Client: My target is a DUF4136 domain-containing protein from Pedobacter: MNHLKFLILTLVLFFCVNKSNAQVDHLEPVGGIFDVYSFQFDYYSSVRKVLFNGLTDDPEIRFLVMPSFSPENVLDVIKDEEKDKYYIEYHIAEQSIWYSKNKADVKISKFRKQLSKSSVALIKNLYRTAIFNSRFIQKESLGVDGTQYFFSINDSGLKTGTVWSPGEKSLMRELVEVGYGLIEFAKSDKVEINNDLVERITNLTIKLK

My starting design is a 75-residue minibinder: MREIPVTPAMHNAFVKFLIQEKGIPAEEVNRMEIDDPRVLDLLREFLNFYFGIDPEDVDFKWSDNGGYLIIRLRR

Computed backbone of the complex, before any changes:
């Protein structure tokens, strides 16, 4: 723990000197979250086995958060085929998988509650709009700290877009903040997403069109 | 002497550097092993490109738990 705190401070100093310009208003398309290169494979395989344990390969909506210095976490919206109902599921590693020696032993905290069909439709429309606007950047900012985010929807197959640590005023930061709002809902006692979050989702969808 | 972990973000940035800046074909990058001395030389080059760190000042070691790589910087 003390080494990690020291390393975080050291990286903050390097970040301030080297300046990152992650002002991104669109996602980049990816073929699959786990389609990675060889020396990344062990980590992503561990995330799949540990963090995604008990999750479907075919969620309606997925928000994956891969931070540099904190636990990995994922939010899914799934359809329960037997009950014809939708659920929001949130998994968070109890410690960073990346920094653990025995990654398979990392414990996961899990949250699950029902989500209304109207809320699913609203969120899925936002994610579809953001993912439809995905494009590759000619020259992207390369960062060595921060968070990689993935956004997926089931739209005749799983479609995924990604962004690294979008800037505070960017549309992709607004998309990330909606994802955090859904996480807070999943962890709460509330039965429905609040009107403020509904408005944020609606307004962002309009901005992305 | 300073020690910095290789982070997941750094791994991602290194892959992009190899493909986009070094022009290394994706299938060749896909066969790389992080403990190969030649790959570690490319990682030194990446650190120089991105942070201006002199490759002569860079060494690597595994963390005490063996789970991740650590960058060691000379002054």
């Amino acid at each position: 723990m003390n080494h990690l705190k020291f390393l975080i401070l050291t990286l903050v100093l390097f970040f301030c000197v080297n300046k990152s310009n992650a002002q991104v208003d669109h996602l980049e398309p990816v073929g699959g979250i786990f389609d990675v290169y060889s020396f990344q494979f062990d980590y992503y395989s561990s995330v799949r086995k540990v963090l995604f344990n008990g999750l479907t390969d075919d969620p309606e909506i997925r928000f994956l958060v891969m931070p540099s210095f904190s636990p990995e976490n994922v939010l899914d919206v799934i359809k329960d085929e037997e009950k014809d109902k939708y659920y929001i599921e949130y998994h968070i590693a109890e410690q960073s998988i990346w920094y653990s020696k025995n990654k398979a032993d990392v414990k996961i905290s899990k949250f699950r509650k029902q989500l209304s069909k109207s809320s699913v439709a609203l969120i899925k429309n936002l994610y579809r709009t953001a993912i439809f606007n995905s494009r590759f950047i000619q020259k992207e900012s390369l960062g060595v700290d921060g968070t990689q985010y993935f956004f997926s929807i089931n739209d005749s197959g799983l479609k995924t877009g990604t962004v690294w640590s979008p800037g505070e005023k960017s549309l992709m930061r607004e998309l990330v903040e909606v994802g955090y709002g859904l996480i807070e809902f999943a962890k709460s006692d509330k039965v429905e997403i609040n009107n403020d979050l509904v408005e944020r989702i609606t307004n962002l969808t309009i901005k992305l069109k | 002497m300073r020690e910095i972990p290789v982070t997941p973000a750094m791994h991602n940035a290194f892959v992009k550097f190899l493909i986009q800046e070094k022009g290394i074909p994706a299938e060749e990058v896909n066969r790389m092993e992080i403990d190969d001395p030649r790959v570690l030389d490319l990682l030194r080059e990446f650190l120089n490109f991105y942070f201006g760190i002199d490759p002569e000042d860079v060494d690597f070691k595994w963390s005490d738990n063996g789970g991740y790589l650590i960058i060691r910087l000379r002054r």

Where do they meet?

Consultant: The binder's first helix lies against the target's aromatic Tyr37, Phe39, Tyr43 and Trp98, and a target loop carrying Glu140, Leu142 and Val144. Its second helix also meets target Tyr37, and its loops reach target Trp98 and Tyr99. Every structure and binding outcome here is a computer prediction, not a measurement.

Client: What does the first step, p.Gly67Ala, do to the binder?

Consultant: It is predicted to strengthen binding, and becomes the working design. This loop glycine only grazes target Trp98, Ser100, Lys101 and Lys103; alanine also brushes Tyr99. The methyl group may fill a little space or steady the loop.

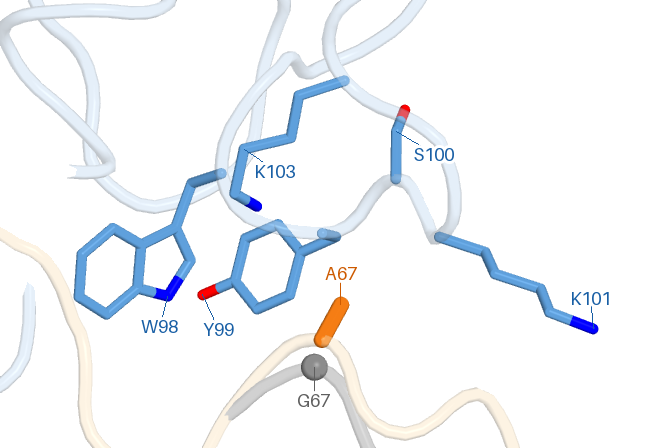
Binder p.Gly67Ala, with the old residue gray, the new one orange, and target residues including Trp98 and Tyr99 blue. In every panel, a dashed line is a polar contact in that particular model; the text goes by what most predictions agree on, which may be fewer bonds.

Client: And p.Leu18Gly + p.Ala26Leu + p.Ala67Trp + p.Arg75Lys?

Consultant: The predicted effect is strongly negative, and no reliable bound arrangement emerges. Glycine removes a helical side chain that meets target Phe39, while leucine and tryptophan add bulk near target Tyr37 and Trp98, respectively. Any of these could contribute.

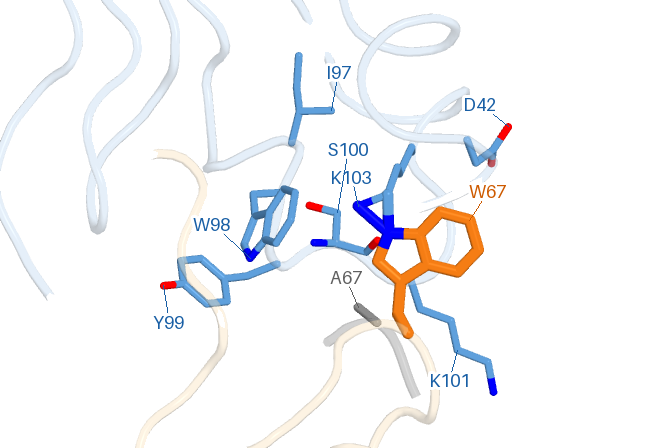
Binder p.Ala67Trp near target Trp98, Tyr99 and Lys101.

Client: What about p.Ala9Ser?

Consultant: This design is predicted to bind better, so the serine stays. Alanine, in the first helix, makes only glancing contacts. Serine hydrogen-bonds to target Ser68, Trp164 and the Gly146 backbone, and rests against Val144. A small hydroxyl group seems well suited to these polar partners.

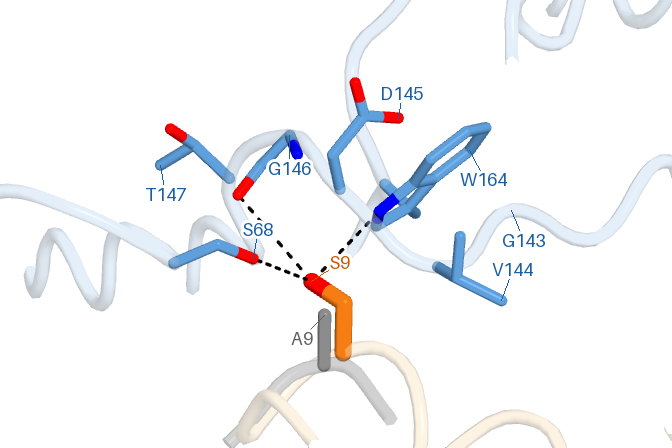
Binder p.Ala9Ser with target Ser68, Gly146 and Trp164.

Client: How does p.Pro8Trp + p.Ser9Leu + p.Met10Ile + p.Asn12His fare?

Consultant: It is predicted to bind far worse. Binder Trp8 reaches target Met66, Pro67 and Gln148, but Leu9 cannot make serine's hydrogen bonds, and His12 loses asparagine's bond to target Gln40. Binder Ile10 still meets target Val144. Contacts with target Tyr37, Phe39 and Glu140 thin out, suggesting that the added bulk shifts the helix.

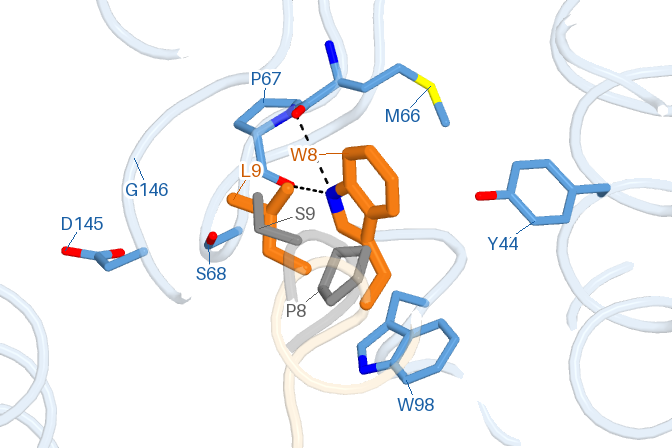
Binder p.Pro8Trp + p.Ser9Leu beside target Met66, Ser68 and Trp98.

Client: What happens with p.Arg2Gln?

Consultant: Predicted binding is essentially unchanged, and the working design keeps arginine. Neither side chain at this first-strand position holds a lasting contact with the target.

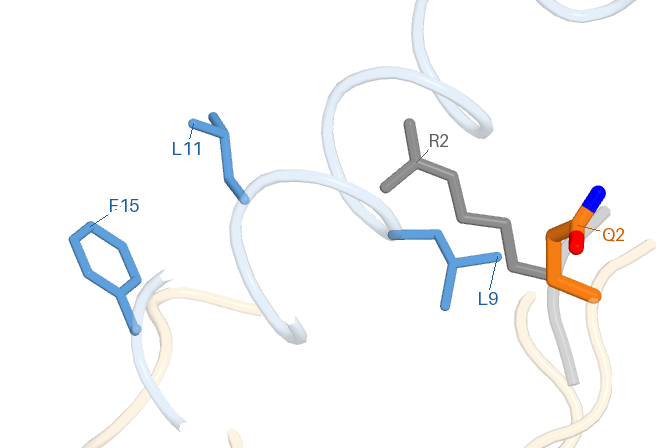
Binder p.Arg2Gln with target Leu9, Leu11 and Phe15.

Client: And p.Ser9Phe?

Consultant: That is predicted to weaken binding. The ring leans on target Gly143 and Trp164, but serine's hydrogen bonds disappear. This single mutation supports the idea that the position prefers something small and polar.

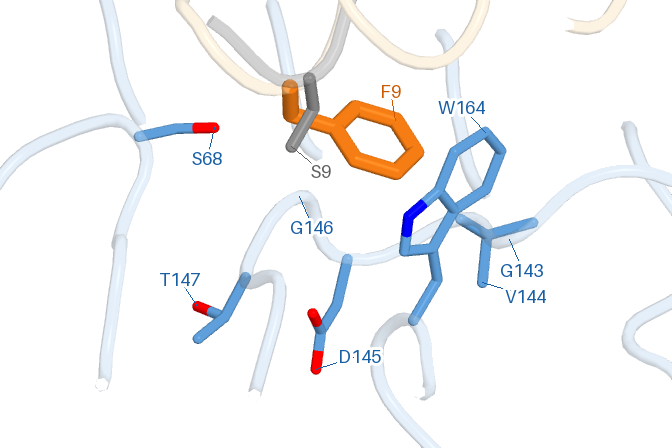
Binder p.Ser9Phe near target Ser68, Gly143 and Trp164.

Client: What does p.Val15Ile do?

Consultant: It is predicted to be tolerated, without a gain, so valine remains. From the first helix, both residues touch target Tyr37, Phe39 and Gln40. There appears to be room for the extra carbon but no reward for it.

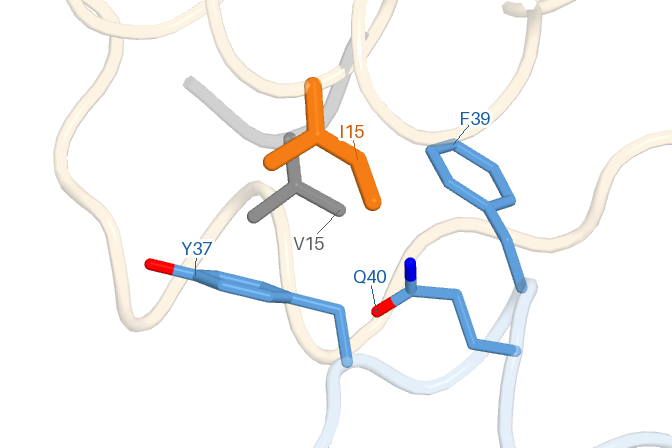
Binder p.Val15Ile with target Tyr37, Phe39 and Gln40.

Client: How about p.Pro5Lys?

Consultant: The mutation is predicted to be very damaging. Proline, in the first strand, only skims target Phe69 and Tyr99, whereas lysine lies against Tyr99, so the contacts do not explain it. Proline's restraint on the backbone may matter.

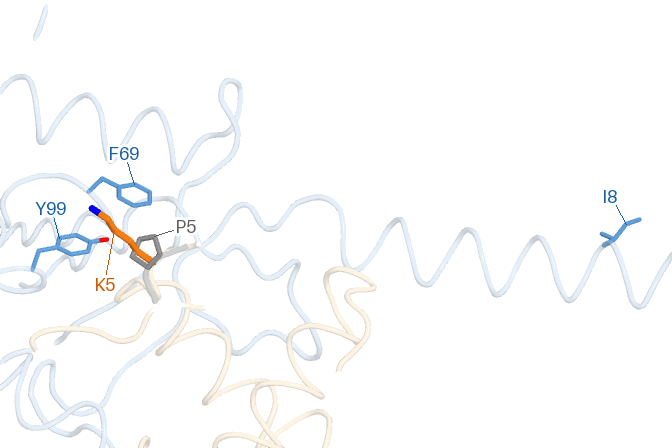
Binder p.Pro5Lys beside target Phe69 and Tyr99.

Client: And the step with p.Thr7Val?

Consultant: Its predicted effect is neutral, and threonine is retained. Valine has a similar shape and keeps this loop position against target Ser68 and Phe69, trading a hydrogen bond to the target's Val144 backbone for nonpolar contact with that residue. Nearby contacts rearrange, and binder Ser9 loses its bond to target Ser68. Either those bonds are dispensable or the new contacts compensate.

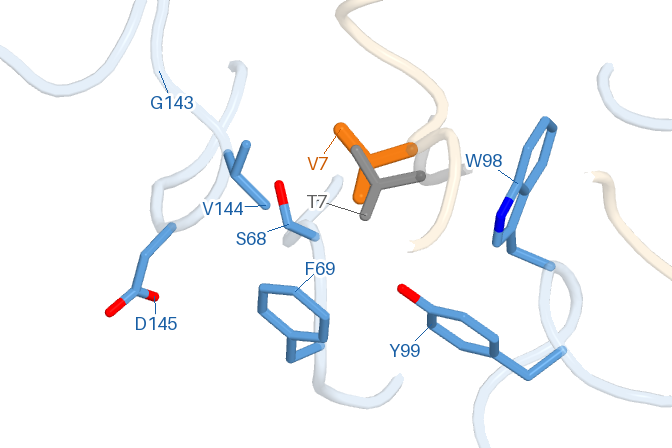
Binder p.Thr7Val with target Ser68, Phe69 and Val144.

Client: What comes of p.Pro8Val?

Consultant: It is predicted to weaken binding greatly. Proline nestles among target Tyr43, Ser68 and Trp98. Valine loses the Ser68 contact, and binder Leu18 parts from target Phe39. Proline often suits the start of a helix, and here it may set how the whole helix sits.

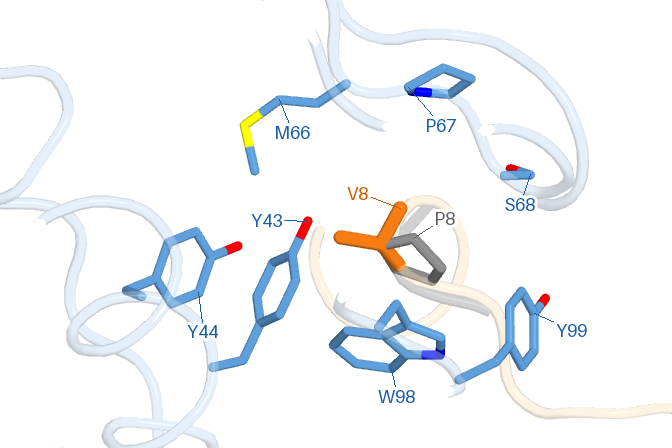
Binder p.Pro8Val among target Tyr43, Ser68 and Trp98.

Client: What about p.Phe14Tyr?

Consultant: The predicted effect is sharply negative. Both rings reach from the first helix to target Phe39, so the contacts offer no explanation. The added hydroxyl might be poorly accommodated in nonpolar surroundings.

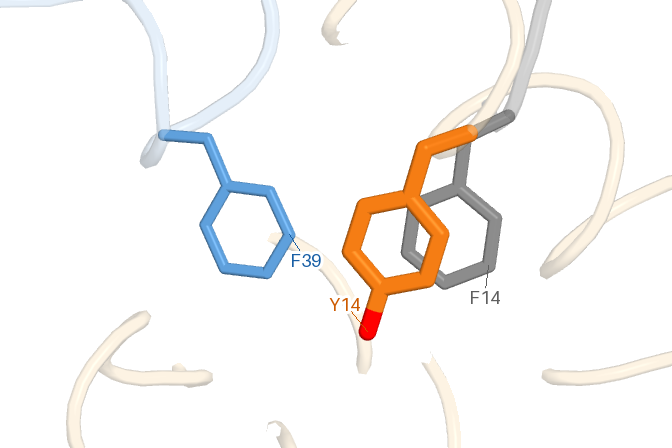
Binder p.Phe14Tyr beside target Phe39.

Client: And p.Ile53Tyr?

Consultant: It is predicted to bind about as well, and is not carried forward. Neither residue at this loop position engages the target consistently, and a new contact between binder Ile34 and target Phe39 brings no evident benefit.

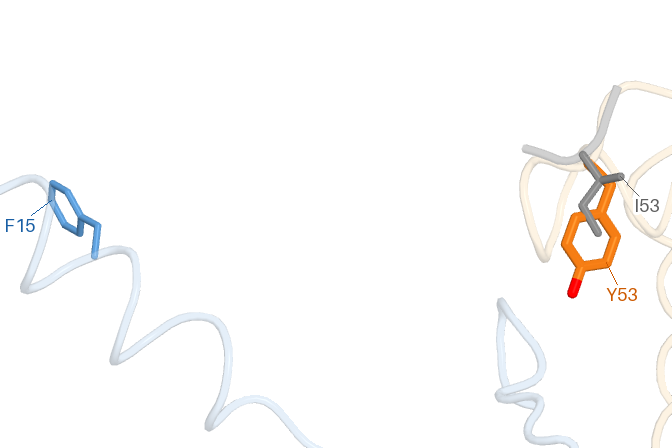
Binder p.Ile53Tyr with target Phe15.

Client: How does p.Tyr68Lys fare?

Consultant: It is predicted to be severely damaging, leaving the binder without a trustworthy placement. The loop tyrosine rests against target Tyr99. A flexible, charged lysine probably cannot replace that broad aromatic surface, particularly near the target's Lys101.

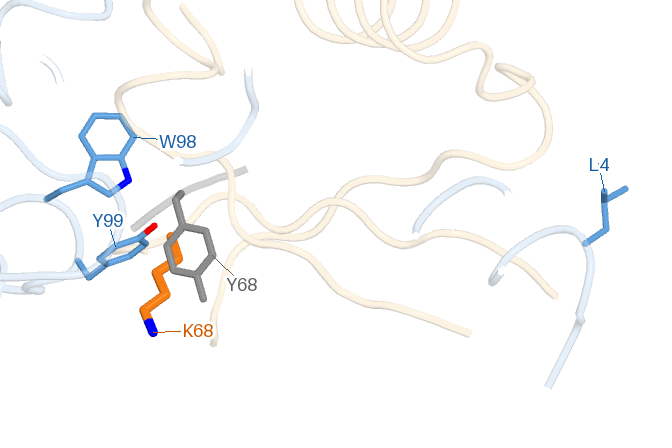
Binder p.Tyr68Lys near target Trp98 and Tyr99.

Client: What does p.His11Glu + p.Gln20Arg + p.Ala26Pro + p.Arg75Gln do?

Consultant: The combination is predicted to be advantageous, and all four enter the working design. In the binder's first helix, Gln20 scarcely reaches target Glu140, while Arg20 forms salt bridges with both Glu28 and Glu140. Binder Glu11 keeps histidine's contacts with target Phe39 and Trp98 and adds Gln40. In the second helix, Pro26 meets target Tyr37 as alanine does, and binder residue 75 still has no steady partner. The charge pairing is a plausible cause, but no step isolates it.

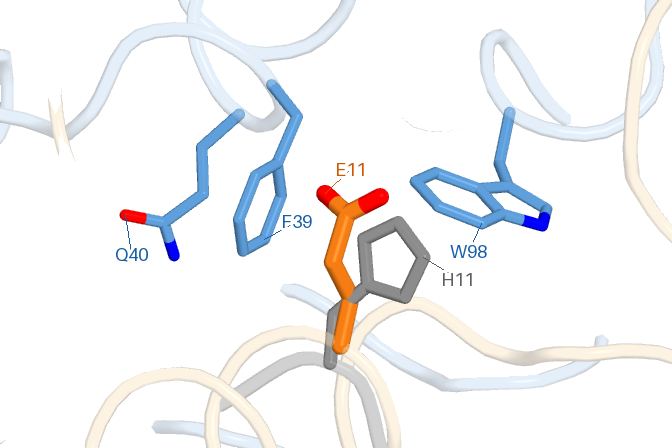
Binder p.His11Glu with target Phe39, Gln40 and Trp98.

Client: And p.Thr7Ser + p.Pro8Phe + p.Ser9Ala + p.Lys16Arg?

Consultant: That design is predicted to bind much worse. Binder Ser7 keeps the bond to the target's Val144 backbone, but Phe8 trades target Ser68 for Tyr44 and Met66. Binder Ala9 gives up the bonds to target Ser68 and Trp164, and Arg16 pairs with target Glu140 but loses Glu28. Binder Phe14 also leaves target Phe39. Earlier steps make positions 8 and 9 likely suspects, though the blame cannot be divided.

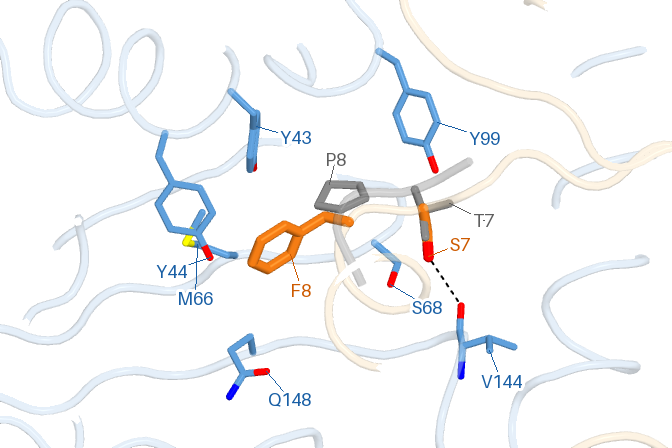
Binder p.Thr7Ser + p.Pro8Phe near target Tyr43, Ser68 and Val144.

Client: Which design is best overall?

Consultant: The one carrying p.Ala9Ser + p.His11Glu + p.Gln20Arg + p.Ala26Pro + p.Gly67Ala + p.Arg75Gln. It is predicted to bind far better than the start, with a confidently modelled interface.

Its sequence is: MREIPVTPSMENAFVKFLIREKGIPPEEVNRMEIDDPRVLDLLREFLNFYFGIDPEDVDFKWSDNGAYLIIRLRQ

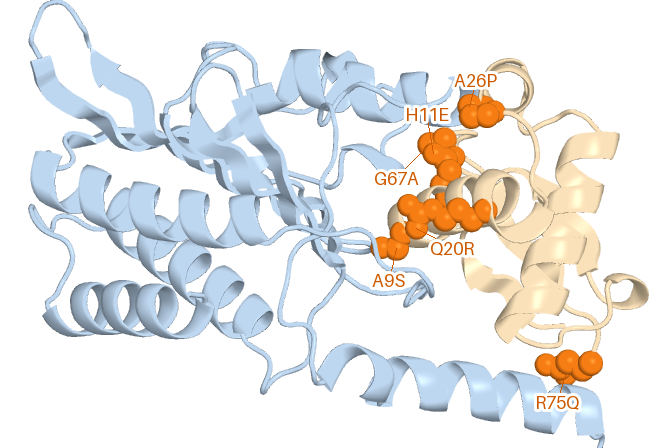
The final complex, with the target pale blue, the binder pale orange, and side chains that differ from the start as orange spheres.

Client: So what does this target want from a binder?

Consultant: The predictions favor a first helix that begins with Pro8 against target Tyr43 and Trp98, followed by a small hydrogen-bonding Ser9 facing target Ser68 and Trp164. The binder's nonpolar Phe14, Val15, Leu18 and Ile19 cover target Tyr37 and Phe39. Its positive Lys16 and Arg20 complement target Glu28 and Glu140, though their value is inferred only from combined mutations. Around target Tyr99, the favored binder residues are a rigid Pro5, a small Ala67 and an aromatic Tyr68.

Binder positions 2 and 53 appear permissive, and 7 and 15 accept similarly shaped residues. The predictions argue against lysine at 5 or 68, replacing Pro8, bulk at 9 and a hydroxyl on Phe14.